# Nanobody edits against a Streptomyces HNH endonuclease

A tryptophan on one of the target's helices was the landmark of this site, with the starting nanobody's CDR1 and CDR2 gathered around its ring. The target was an HNH endonuclease family protein from Streptomyces, possibly a single domain of it. All structures and outcomes here were computed, and none was measured in a laboratory.

Target sequence: MCIESRKEVQITRDDVLRRDLTELREGDRNRCVVLSGVLLDPYTGKRIPYTYRRASQIQTDHVVALGAAWRAGAYAWTPQRRLEYANDLDVLLAVDKQTNQDKGSRTADKWRPPRRAYWCEYARRCTGIKAKYALSVTGPEKRALQEMLADCPQ

Starting nanobody: QVQLQESGGGLVQAGGSLRLSCAASGRTEGINVMGWFRKAPGKEREFVAAILLEDDEFYYADSVKGRFAFSRDNAKNTVYLQMNSLKPEDTAVYYCVAEELRPDDGDLAVLYIYWGQGTQVTVSS

Numbering runs sequentially along each chain, without an antibody scheme. The nanobody's CDR2 covered the target's W70 and R71, while CDR3 stretched from R13 and T60 to P79 and R82. Each variant was made from, and compared with, the best design so far, called the template. Edited residues are always the binder's, and their contact partners the target's.

## Y59→Q

In CDR2, Y59 rested against the target's W70 and Y75. Replacing it with glutamine weakened predicted binding. Q59 kept both neighbors and added a hydrogen bond to Y75, which apparently did not repay the loss of an aromatic face.

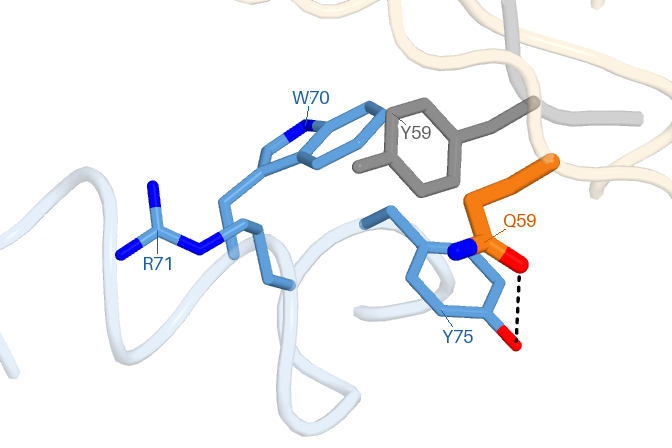
Y59→Q beside the target's W70, R71 and Y75, with the old side chain gray, the new one orange and target residues blue. These views use one predicted model apiece and draw its polar contacts as dashes; the text goes by what most predictions agree on, which may be fewer bonds.

## I51→V/Y59→H/E99→W/G106→W

I51 grazed W70, and Y59 lay against W70 and Y75. In CDR3, E99 formed a salt bridge with R82, and G106's backbone hydrogen-bonded to R13. This variant was far less likely to bind, by the model, and had no reliable placement. Losing the charge pair or crowding the glycine's position could each have contributed.

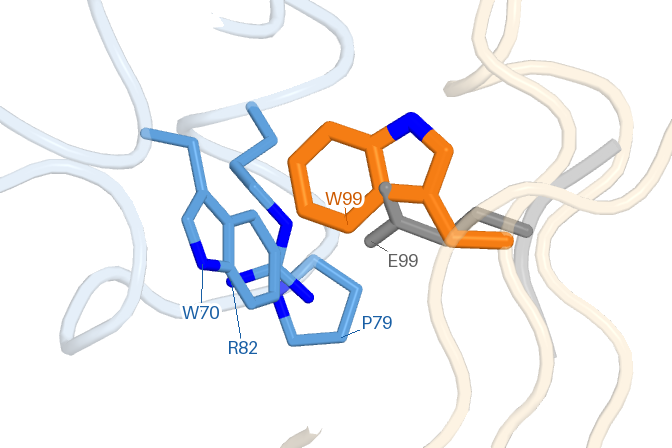
E99→W, overlaid on the template's pose, with the target's W70, P79 and R82.

## E57→Y/Y59→Q/D107→I

E57 in CDR2 had no consistent partner, Y59 touched W70 and Y75, and D107 in CDR3 leaned on R13. Predicted binding was stronger, and the variant became the template.

Y57 reached W70 and R71, while Q59 kept the tyrosine's neighbors. I107 settled among R13, Y50, S56 and I58, its main chain hydrogen-bonding to T60. The binder's D105 also gained a salt bridge to R13. Isoleucine plausibly suited this partly nonpolar patch better than a carboxylate. Since Y59→Q alone had been unfavorable, the gain probably came from one or both of the other edits.

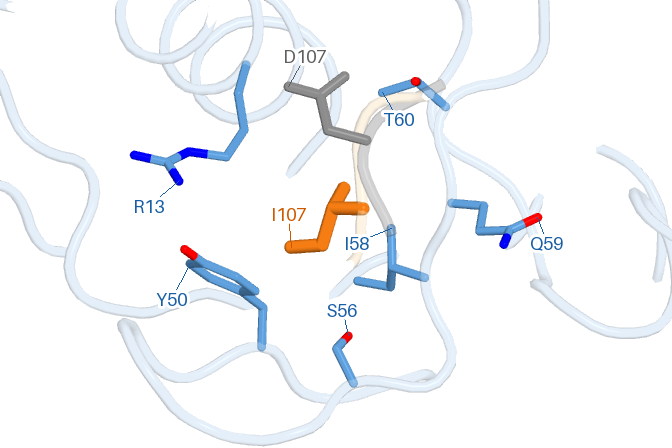
D107→I among the target's R13, Y50, S56, I58, Q59 and T60.

## L52→R/E99→D/I107→Y/L108→S

L52 in CDR2 covered G67, W70 and R71, and E99 paired with R82. I107 sat by R13 and Y50, and L108 touched V9, T12, T60 and L92. The result was a much poorer predicted binder, with no dependable pose. Arginine may have been repelled by the target's R71, and serine would have left much of the leucine's space empty.

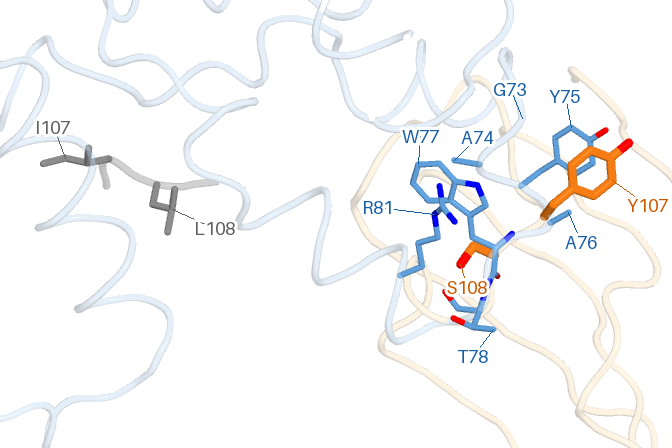
I107→Y/L108→S, overlaid on the template's pose, with the target's stretch from G73 to T78 and R81.

## Y57→N/L108→Y/V110→Y/I113→Y

Y57 touched W70 and R71. Along CDR3, L108 lay among V9, T12, T60 and L92, V110 met V9, and I113 met P79 and L83. Together the edits were predicted to be helpful, and all were carried forward.

Y108 kept the leucine's neighbors, reached R13, and hydrogen-bonded to N87 and the backbone of A86. Y110 stayed on V9, Y113 added R82, and N57 retained W70. Tyrosine's mix of broad ring and polar tip may have suited this mixed surface, though no edit was isolated.

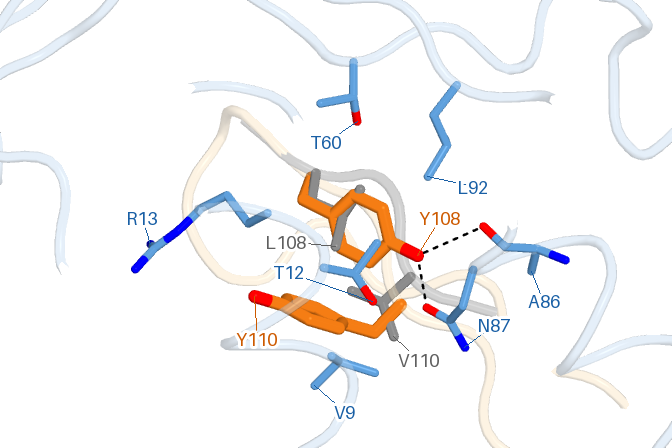
L108→Y/V110→Y with the target's V9, T12, R13, T60, A86, N87 and L92.

## A50→F/Y108→N/Y110→A

A50 in CDR2 just brushed W70. Y108 filled the space by T60 and L92 and bonded to A86 and N87, while Y110 touched V9. Predicted binding fell sharply, and the model could not place the nanobody with confidence. Removing CDR3 rings probably cost packing, and phenylalanine may have crowded W70.

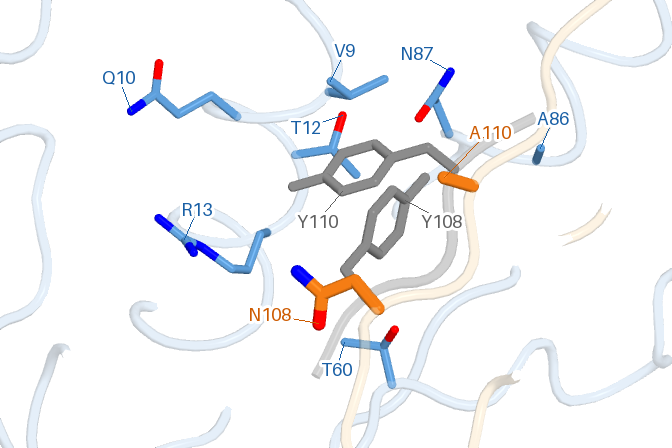
Y108→N/Y110→A, overlaid on the template's pose, near the target's V9, T12, R13, T60 and N87.

## Y108→H

Y108 lay against V9, T12, R13, T60 and L92, with hydrogen bonds to N87 and the A86 backbone. With histidine there, the design was more likely to bind, by the model, and took over as the template.

H108 gave up V9 and A86, kept the N87 bond and added one to T60. Elsewhere, the binder's L111 lost touch with L83. The smaller ring, whose nitrogens can donate or accept hydrogen bonds, seemed to fit better between these polar partners.

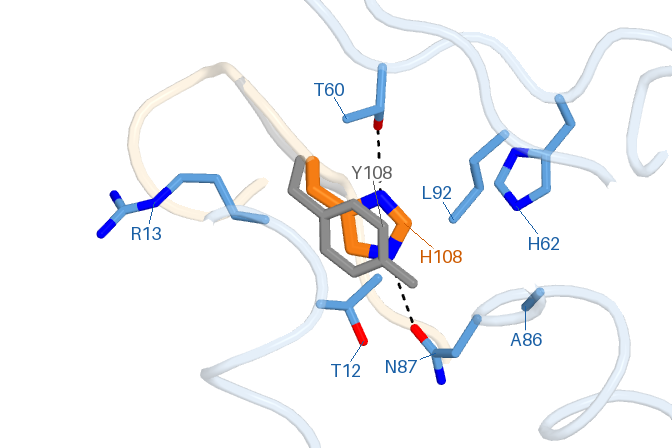
Y108→H among the target's T12, R13, T60, H62, A86, N87 and L92.

## D55→E/D105→I/I107→V/Y113→M

D55 in CDR2 and D105 formed salt bridges with R71 and R13, respectively. I107 touched R13, Y50 and S56 and bonded to T60, while Y113 covered P79, R82 and L83. The combination was predicted to be very harmful, leaving the pose uncertain. Isoleucine could not replace D105's charge, although the subtler edits may also have mattered.

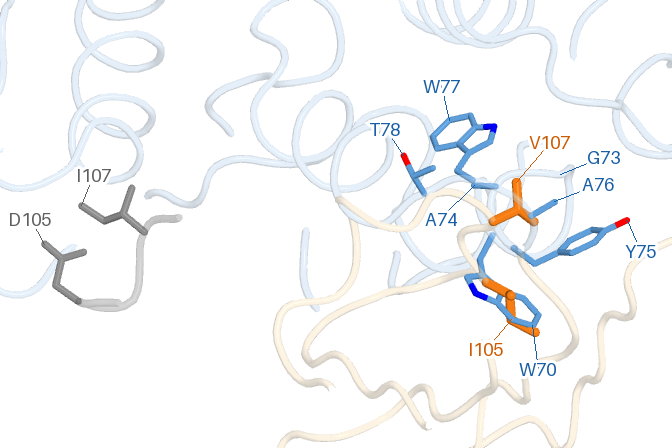
I107→V/D105→I, overlaid on the template's pose, with the target's W70 and the stretch from G73 to T78.

## L101→I/L111→K/Y112→R

Within CDR3, L101 touched L66, L111 nestled against L66, R82 and A86, and Y112 skimmed Q10. The variant was a far poorer predicted binder, and no trustworthy complex emerged. One likely problem was lysine's positive charge in a largely nonpolar spot beside the target's R82.

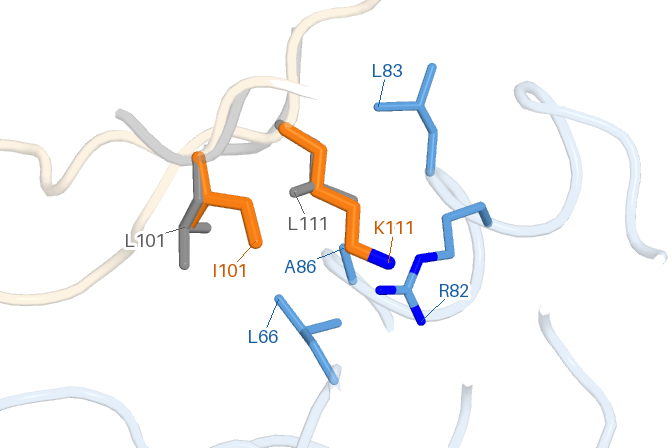
L111→K/L101→I, overlaid on the template's pose, with the target's L66, R82, L83 and A86.

## I51→R/G106→Q/Y110→F/L111→P

I51 grazed W70, G106's backbone bonded to the target's Q59, and L111 met L66, R82 and A86. In this template, Y110 lay along V9, Q10 and T12 and hydrogen-bonded to the backbone of V9 and R13. Predicted binding was much weaker.

The pose moved, and the D105 salt bridge to R13 disappeared. R51 still only grazed W70, and Q106 bonded to T60, but F110 had no stable contact and P111 hardly reached R82. The missing hydroxyl and proline's constrained backbone may both have unsettled CDR3.

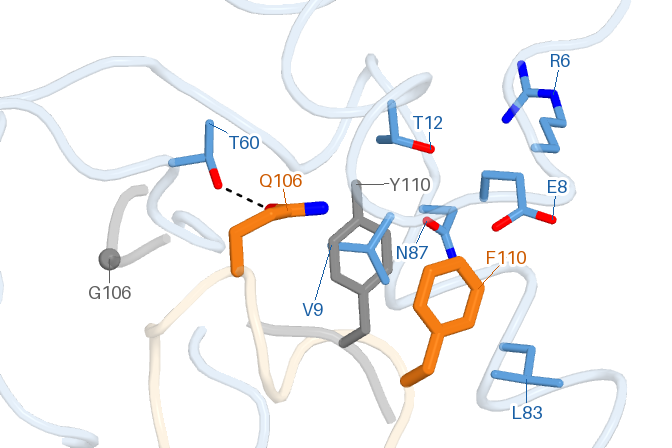
Y110→F/G106→Q near the target's R6, E8, V9, T12, T60, L83 and N87.

## E54→D/Q59→W/E99→Y/Y110→N

E54 in CDR2 paired with R71 and hydrogen-bonded to S105, and Q59 touched W70 and Y75. E99 paired with R82, and Y110 held the region from V9 to R13. These edits were predicted to weaken binding.

In a shifted pose, W59 still met W70 and Y75, and Y99 hydrogen-bonded to W70 in place of the R82 salt bridge. D54 and N110 made no lasting contacts, perhaps because they were too short.

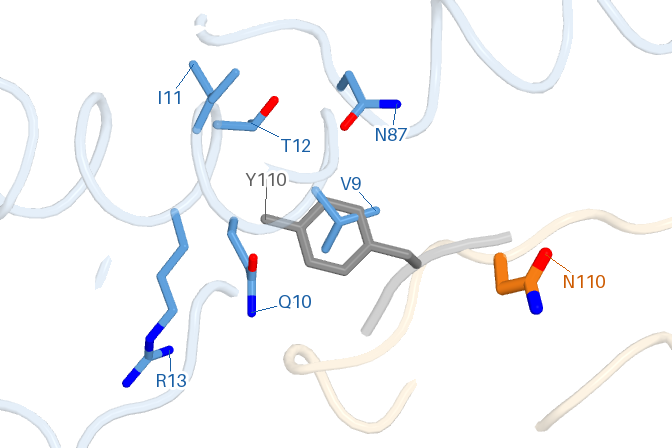
Y110→N beside the target's V9, Q10, I11, T12, R13 and N87.

## A50→P/Y112→M/Y113→A

A50 sat against W70, Y112 lightly touched Q10, and Y113 covered P79, R82 and L83. By the model, this variant was much less likely to bind, and its placement was unresolved. Alanine would have uncovered the patch around P79, while proline may have distorted the base of CDR2.

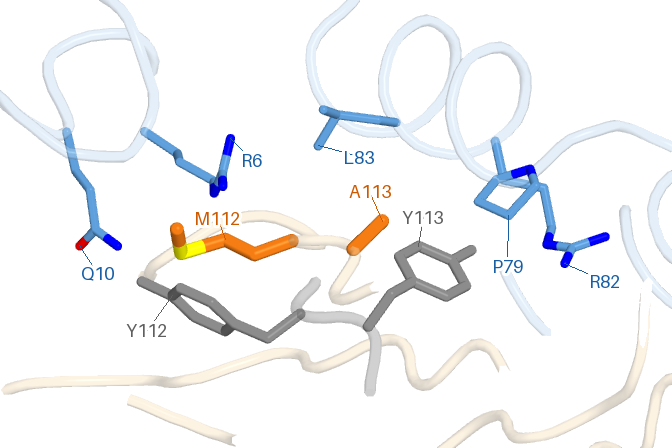
Y113→A/Y112→M with the target's R6, Q10, P79, R82 and L83.

## A50→I/L52→I/H108→S

A50 and L52 both touched W70, with L52 also on G67. H108 lay by T12, R13 and L92 and bonded to T60 and N87. Predicted binding dropped steeply, with no convincing pose. Serine was probably too small to span the histidine's partners, and beta-branched side chains may have fitted badly beside W70.

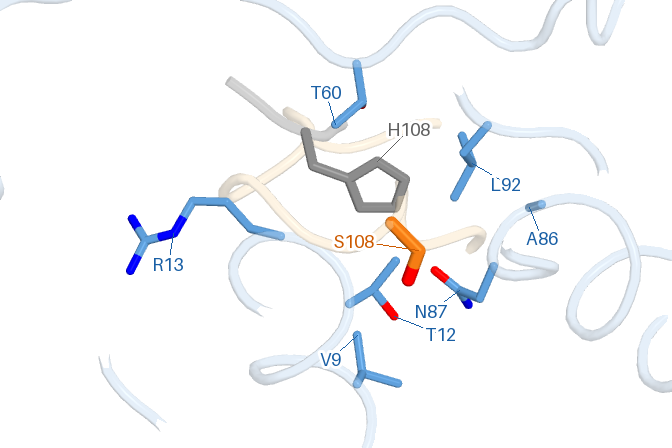
H108→S, overlaid on the template's pose, among the target's V9, T12, R13, T60, A86, N87 and L92.

## A50→I/L52→V/E99→Y

A50 met W70, L52 met G67 and W70, and E99 formed its salt bridge with R82. The set was predicted to be severely harmful, and the model found no firm docking. Branching again appeared beside W70, this time with a lost charge pair, so the causes could not be separated.

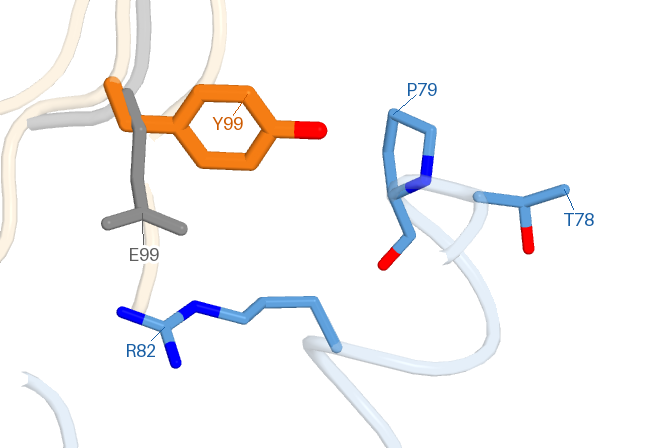
E99→Y, overlaid on the template's pose, with the target's T78, P79 and R82.

## N32→F/L52→Y/Y113→N

N32 in CDR1 had only glancing contact with R82. L52 lay on G67 and W70, and Y113 on P79, R82 and L83. Predicted binding was far weaker, and the orientation was left in doubt. Tyrosine may have been too bulky against G67, and asparagine too small and polar to cover P79 and L83.

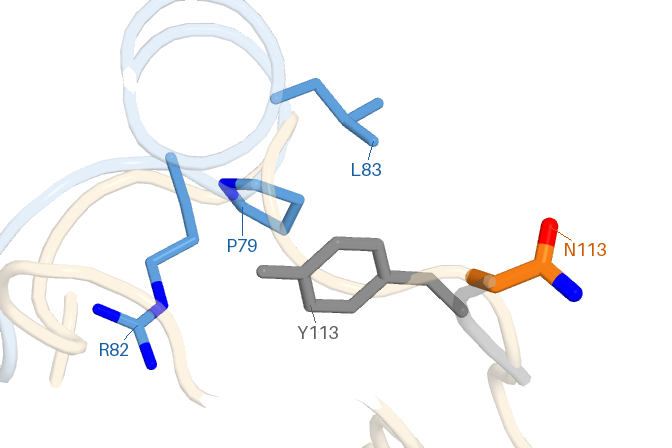
Y113→N, overlaid on the template's pose, with the target's P79, R82 and L83.

## What the predictions favor at this site

The best design was the Y108→H variant, a far better predicted binder than the start, with a confidently modelled interface. Overall it carried E57→N/Y59→Q/D107→I/L108→H/V110→Y/I113→Y.

Final nanobody: QVQLQESGGGLVQAGGSLRLSCAASGRTEGINVMGWFRKAPGKEREFVAAILLEDDNFQYADSVKGRFAFSRDNAKNTVYLQMNSLKPEDTAVYYCVAEELRPDDGIHAYLYYYWGQGTQVTVSS

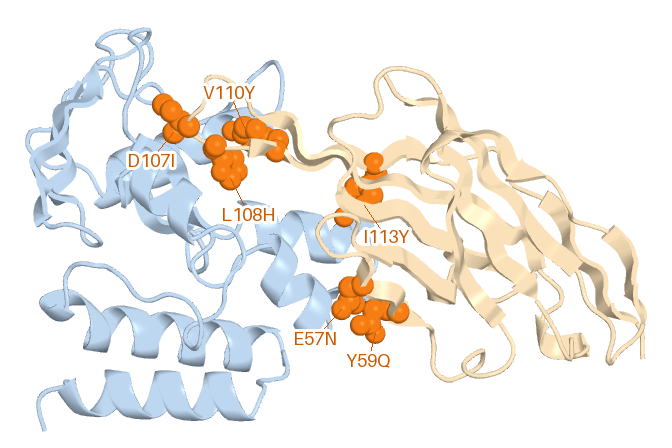
The final complex, with the target pale blue, the binder pale orange and side chains that differ from the start as orange spheres.

Around the target's W70, the predictions favored compact nonpolar packing from the binder's V33, A50 and L52. Framework residues F47, F37 and W115 extended that cover to Y75, A76 and P79. The target's arginines were matched by acids: E54 and D55 for R71, E99 for R82, and D105 for R13.

In CDR3, the favored pattern was isoleucine at 107, with its backbone bonded to T60, and histidine at 108, linking T60 and N87. It continued with tyrosine at 110 along the V9 helix, leucine at 111 near L66, and tyrosine at 113 over P79, R82 and L83. Only positions 59 and 108 were edited alone, so the other preferences remain tentative, and the binder's Q59 may have been a passenger.

The predictions argued against added bulk or beta-branching at 50 and 52, replacing the acids that face arginines, lysine or proline at 111, and small side chains at 108, 110 and 113.